The binder covers a mixed surface on an adhesin domain-containing protein from Aequorivita: a short helical stretch, the strands beside it and several loops, with hydrophobic side chains lying among charged ones. The starting design, a helical minibinder of 82 residues, rests its third helix on this patch.

Target sequence: MAQKTIQKEFDSEGVQKLSIADDGIFKITVQSSEETVIKVSAHISGEHFESIIIEEKIVDGTLFLKTGFAPFFTLENDKLAAHKVMAIEVELTVPKKLAVEIKSKLASVIATGTFKSLSISLENGNCILNNFFGNAQLKTIAGNITVYAQKNVSGKAISKNGTVENNLLNKGKFFVEAESINGNISLLQTE

Starting design: QTLKEKIIEELEEMIKAVEEVKEKTGNKKFKKLLKKLKKQIKKYLKKVKKADDDYDEEEFEDDFDLFVLMLAKQVFEFKENN

Predicted complex (target, then binder):
């Protein structure tokens, strides 16, 4: 199988927020850590896997990440989609102090651990939070939202056309807000 | 040949390709997925055929590219789980 892995690390000095807006990634996995290093691992497979790079830019304390094509790479203009499909998976390890924002029309997201501020906005992808502690704002159009939260996290959930199960009705200093148009929402306690 | 016409041809070829693989595979779960994908492609094809001829080409192509990625993602997820 034609594939590669890209690994990058960034010092979090001077960085308060990580932001990903990308419509080409299939799956994003995020783990919080006690370290000060932001770790990024992207696995890419498909016909033109060699052409995909991770682009990064730091502006006013925000690290922006996205996938893109390498500079000088060119696809033939008369081919629509067959050579543009690459299966891209991204794994992130981020310091728990960072605000994390993920926005994607395509991706599903799995986030694990403690996050000061986690904002996830998806369309068709599912959002899963495991062993969660902290604050989160989660939105989908069609994807499902499932949260397994630690103690002292309260939750609020609204789905226009899907089902809602909210077991995070405890009084807590931290909270999860989840909203979907068509997805099912489950806000549950870890264990 | 317009972008709309190219996309219609691609979608029609996708329908034929999905049907061929569906007839050849012995995997029942994979047949179910291919049936679902075929329905999605046919629905999208109807949408494209109904589009006004003054469409914005960048938006039209971006929408098609995203649709193809959504099909590919479903196959990717099937392989991960099976």
């Amino acid at each position: 199988m034609a594939q590669k892995t890209i690994q990058k690390e960034f010092d979090s000095e001077g960085v308060q927020k990580l932001s990903i807006a990308d419509d080409g990634i299939f799956k994003i996995t995020v783990q919080s850590s006690e370290e000060t290093v932001i770790k990024v691992s992207a696995h890419i497979s498909g016909e033109h896997f060699e052409s995909i790079i991770i682009e990064e830019k730091i502006v006013d304390g925000t690290l922006f990440l996205k996938t893109g094509f390498a500079p000088f790479f060119t696809l033939e203009n008369d081919k629509l989609a067959a050579h543009k499909v690459m299966a891209i998976e991204v794994e992130l390890t981020v310091p728990k102090k960072l605000a994390v924002e993920i926005k994607s029309k395509l991706a599903s997201v799995i986030a694990t651990g403690t996050f000061k501020s986690l904002s996830i906005s998806l369309e068709n992808g599912n959002c899963i939070l495991n062993n969660f502690f902290g604050n989160a704002q989660l939105k989908t159009i069609a994807g499902n939202i499932t949260v397994y939260a630690q103690k002292n996290v309260s939750g609020k959930a609204i789905s226009k056309n899907g089902t809602v199960e909210n077991n995070l009705l405890n009084k807590g200093k931290f909270f999860v807000e989840a909203e979907s148009i068509n997805g099912n929402i489950s806000l549950l306690q870890t264990e | 040949q317009t972008l709309k016409e190219k996309i219609i041809e691609e979608l029609e070829e996708m329908i034929k390709a999905v049907e061929e693989v569906k007839e050849k595979t012995g995997n029942k779960k994979f047949k179910k997925l291919l049936k679902k994908l075929k329905k999605q492609i046919k629905k999208y094809l109807k949408k494209v055929k109904k589009a006004d001829d003054d469409y914005d080409e960048e938006e039209f192509e971006d929408d098609f590219d995203l649709f193809v990625l959504m099909l590919a993602k479903q196959v990717f997820e099937f392989k991960e789980n099976n």

All structures and binding effects here are model predictions, not experimental findings. Each candidate mutates the template, the best design so far, and is compared with it. Mutated positions are always the binder's.

## Candidate 1: position 64

What does F64->T do?

Result: It is much less likely to bind, by the model. F64 packs against the target's L80 and A81, and with threonine no reliable pose emerges. The small polar side chain probably cannot replace the ring's hydrophobic surface.

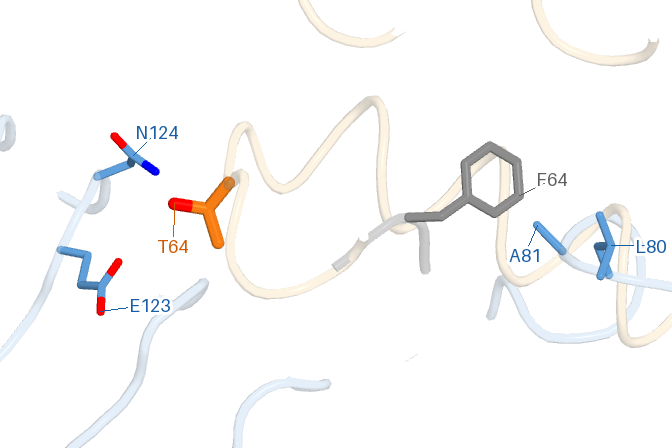
F64->T overlaid on the template's pose near target L80 and A81, with the old side chain gray, the new one orange and target residues blue. Each close-up shows one of several predicted models, with close polar atoms joined by dashes; only those that persist from model to model count as bonds in the text.

## Candidate 2: position 61

How does E61->M fare?

Result: The mutation is predicted to be harmless. Glutamate forms a salt bridge with target K84, while methionine only grazes target L80, so that bridge appears dispensable.

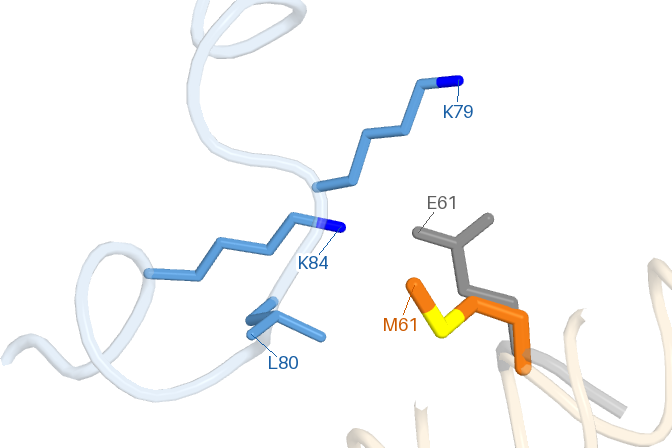
E61->M beside target K79, L80 and K84.

## Candidate 3: position 77

What happens with E77->N?

Result: Predicted affinity decreases sharply. E77 only brushes target S108, yet the model cannot place the asparagine variant with confidence. The contacts do not explain this.

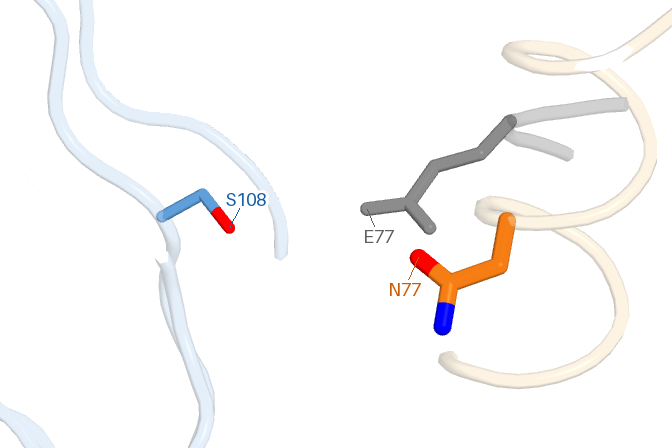
E77->N next to target S108.

## Candidate 4: position 69

What is the effect of L69->I?

Result: It scores far below the template. Leucine sits against target V85 and L106, whereas isoleucine yields no dependable pose. The two are similarly hydrophobic, so shape may matter: isoleucine branches closer to the backbone.

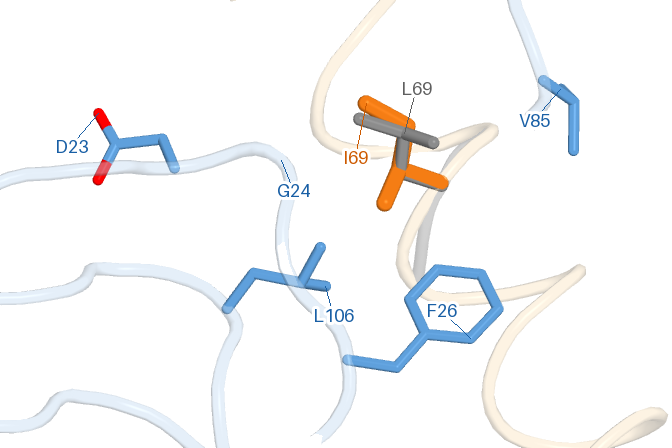
L69->I overlaid on the template's pose, near target F26, V85 and L106.

## Candidate 5: positions 64 and 73

What about F64->Y + K73->E?

Result: The pair is predicted to weaken binding greatly, and the pose becomes uncertain. K73 lies against target F26 and L106 and hydrogen-bonds to S108 and the L106 backbone. Glutamate cannot donate those bonds, but tyrosine's added hydroxyl near target L80 and A81 could also contribute.

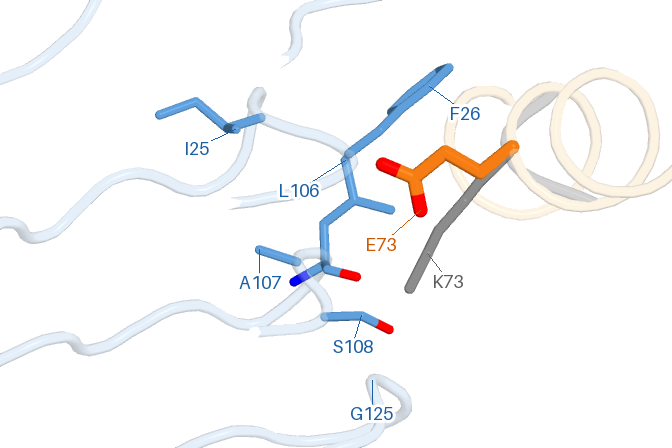
K73->E overlaid on the template's pose, with target F26, L106 and S108.

## Candidate 6: positions 61 and 73

How does E61->Q + K73->S compare?

Result: This candidate is far less likely to bind, by the model, which finds no convincing placement. Since position 61 tolerates methionine, suspicion falls on serine, probably too short to reach lysine's partners.

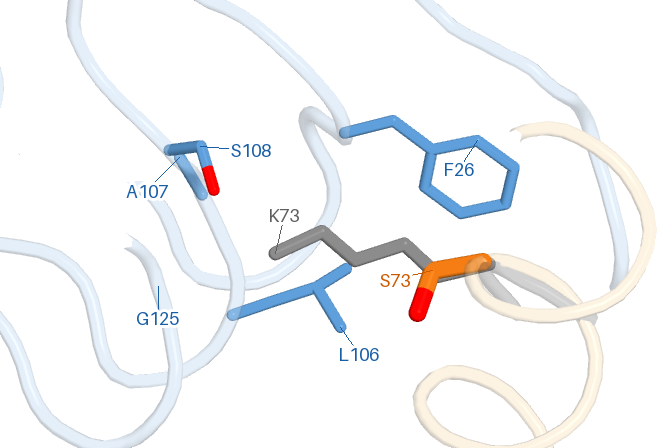
K73->S overlaid on the template's pose, among target F26, L106 and S108.

## Candidate 7: positions 61 and 68

What comes of E61->L + V68->A?

Result: Predicted affinity holds about steady. L61 trades the salt bridge to target K84 for packing on target L80. Position 68 gives up its packing on target A81 and just skims V85. Either these changes matter little or they offset each other.

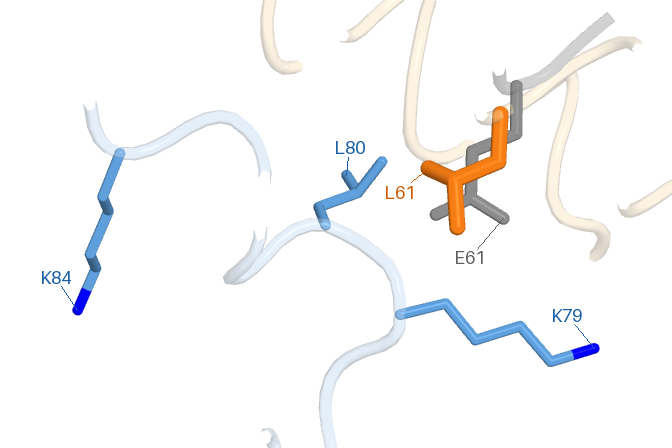
E61->L near target K79, L80 and K84.

## Candidate 8: position 72

What does A72->V change?

Result: It scores level with the template. Valine packs against target F26 and V85, which alanine scarcely reaches, but the extra contact brings no predicted gain.

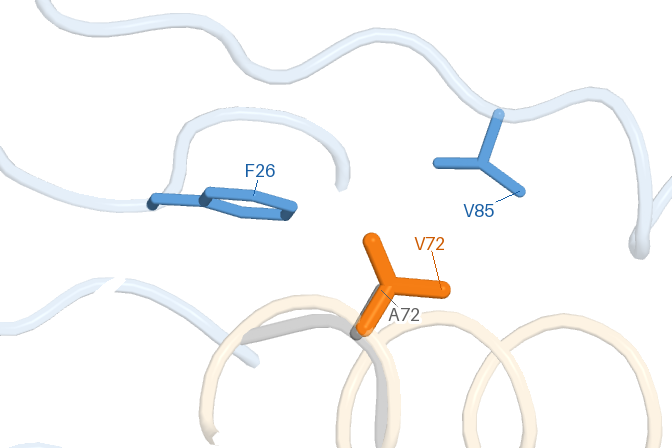
A72->V with target F26 and V85.

## Candidate 9: positions 65 and 80

How does D65->I + E80->Q do?

Result: Predicted affinity increases, and this becomes the template. Aspartate hardly meets target A81 and K84, whereas I65 packs on K84, and binder V68 gains contact with target V85. Binder E80 has a salt bridge to target K27 but sits near the like-charged E89. Glutamine gives up the bridge and hydrogen-bonds to E89 instead. Added packing and relieved repulsion could both help; neither mutation is tested alone.

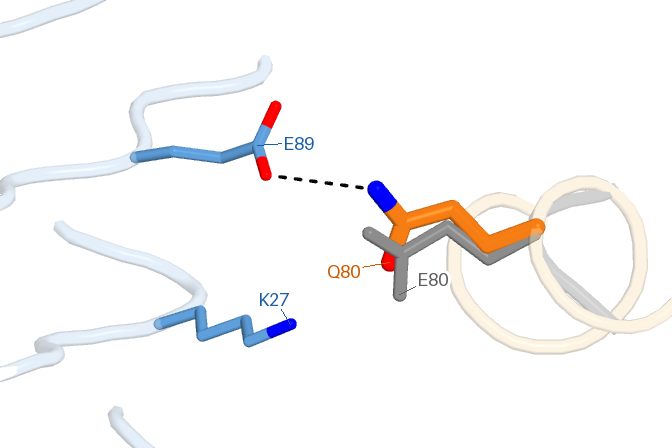
E80->Q beside target K27 and E89.

## Candidate 10: positions 69 and 76

What follows from L69->R + F76->Y?

Result: The pair is predicted to strengthen binding greatly, and both mutations join the template. Where leucine packs on target V85 and L106, R69 hydrogen-bonds to the backbone of G24, H83 and M86 and packs against F26, H83, M86 and L106. Arginine suits such a site, with a hydrocarbon stem and a tip that donates bonds to carbonyls. Y76 keeps phenylalanine's packing on target F26, A87 and E89 and adds a hydrogen bond to E89.

The pose also shifts. Binder E10, on the first helix, forms a salt bridge with target K84, and binder M14 packs on the same lysine. The V68 contact with target V85 and the Q80 bond to target E89 disappear, and binder E61 nears the like-charged target E76. Credit cannot be split between the mutations.

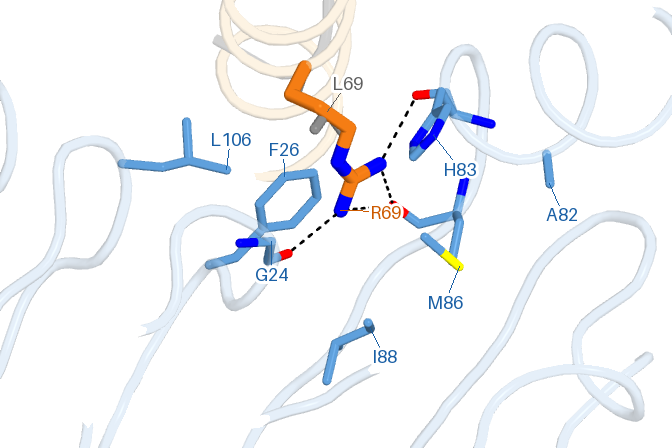
L69->R among target G24, F26, H83, M86 and L106.

## Candidate 11: position 70

What does M70->R do?

Result: It scores above the template and is carried forward. In the shifted pose, methionine only skirts target L106 and N124. Arginine hydrogen-bonds to the backbone of target K105 and forms a salt bridge with E123, which likely explains the gain.

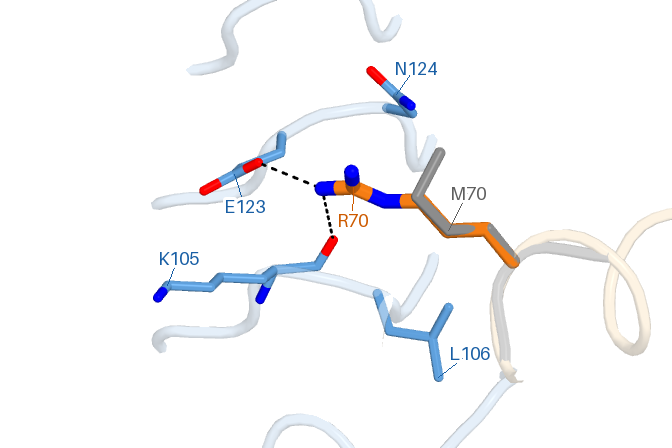
M70->R with target K105, L106, E123 and N124.

## Candidate 12: positions 73 and 77

How does K73->I + E77->A fare?

Result: It is predicted to be very harmful, leaving no trustworthy pose. Isoleucine cannot make lysine's hydrogen bonds to target L106 and S108. E77 has no lasting target contact here, but its earlier sensitivity means it may share the blame.

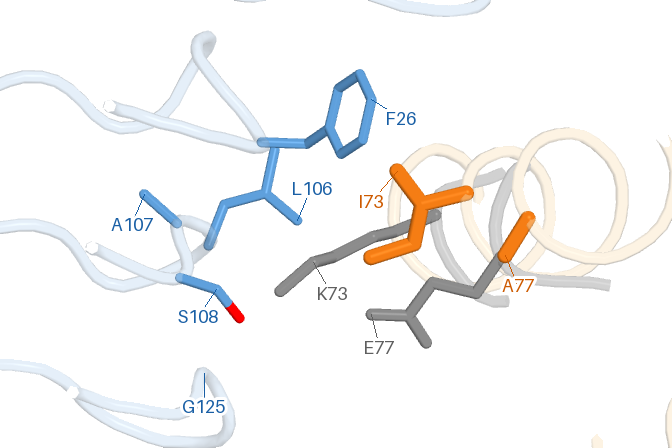
K73->I + E77->A near target F26, L106 and S108.

## Candidate 13: positions 69 and 72

What happens with R69->Y + A72->V?

Result: Predicted affinity decreases steeply. Y69 packs on target G24, V85 and L106 and bonds to the K84 backbone, but arginine's backbone bonds are gone. V72 again packs on target F26 and V85. The pose moves, separating binder E10 and M14 from target K84, and binder F64 from target L80. Losing arginine is the likelier cause, although valine was neutral only in the earlier pose.

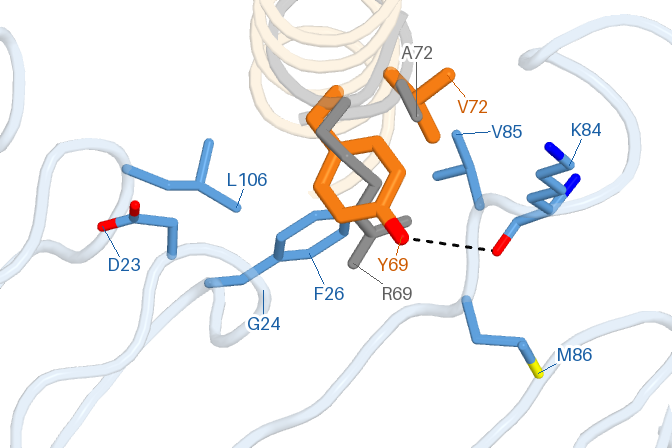
R69->Y + A72->V with target G24, F26, K84, V85 and L106.

## Candidate 14: positions 70 and 73

What is the effect of R70->K + K73->Q?

Result: The candidate scores far below the template. K70 keeps the charge but merely packs on target L106, losing arginine's links to K105 and E123. Q73 still packs on target F26 and L106 and bonds to their backbone, but misses S108. Binder M14 and V68 also lose packing on target K84 and H83, respectively. Either mutation, or both, could be responsible.

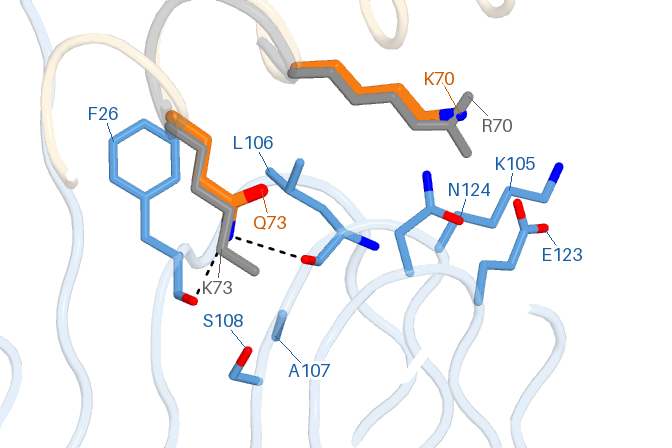
R70->K + K73->Q near target F26, K105, L106, S108 and E123.

## Candidate 15: positions 72 and 74

What about A72->N + Q74->K?

Result: This pair is predicted to weaken binding. Unlike the lightly touching alanine, N72 hydrogen-bonds to the backbone of target H83 and packs on M86. Position 74 has no persistent contact either way. Binder L3 and E61 gain packing around target L80, but binder E10 loses its hold on L80 and K84, and M14 leaves K84. Those losses may outweigh the gains.

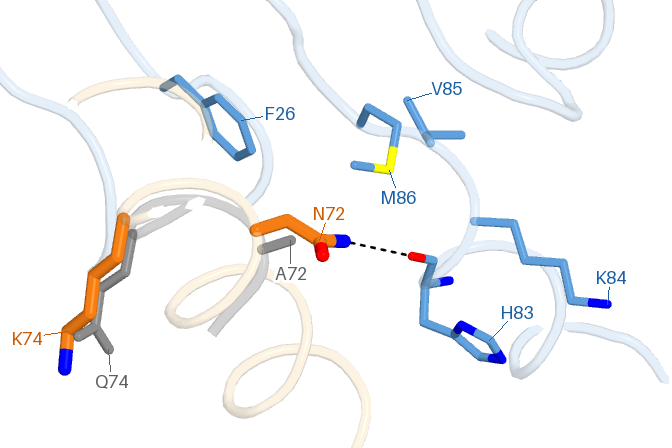
A72->N + Q74->K with target F26, H83, K84 and M86.

## What this target wants

The best design is candidate 11, carrying D65->I + L69->R + M70->R + F76->Y + E80->Q. It scores far above the starting design, with a confidently predicted interface.

Final design: QTLKEKIIEELEEMIKAVEEVKEKTGNKKFKKLLKKLKKQIKKYLKKVKKADDDYDEEEFEDDFILFVRRLAKQVYEFKQNN

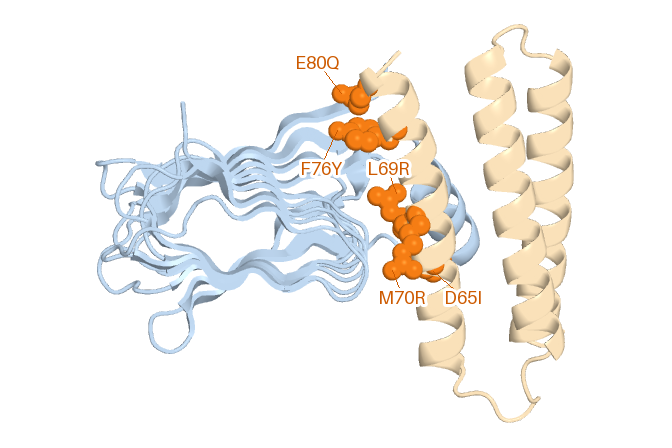
The final complex, with the target pale blue, the binder pale orange and side chains that differ from the start as orange spheres.

The predictions favor long, positively charged side chains at the heart of the third helix: R69 for the backbone of target G24, H83 and M86; R70 for target K105 and E123; and K73 for target L106 and S108. Every candidate replacing K73 scores far lower, though each carries another mutation too.

Around them, the favored design has aromatic rings, with F64 on target L80 and Y76 on target F26, A87 and E89. Hydrophobic I65, L66 and V68 cover target H83, K84 and K105, while binder E10 and M14 meet K84 from the first helix. Binder position 61 is tolerant in the starting pose.

The predictions argue against threonine at binder position 64, isoleucine at 69 and asparagine at 77. They also caution against tyrosine at 69 and lysine at 70, both seen only in pairs, and against gaining a local contact at the cost of the first helix's grip on target K84.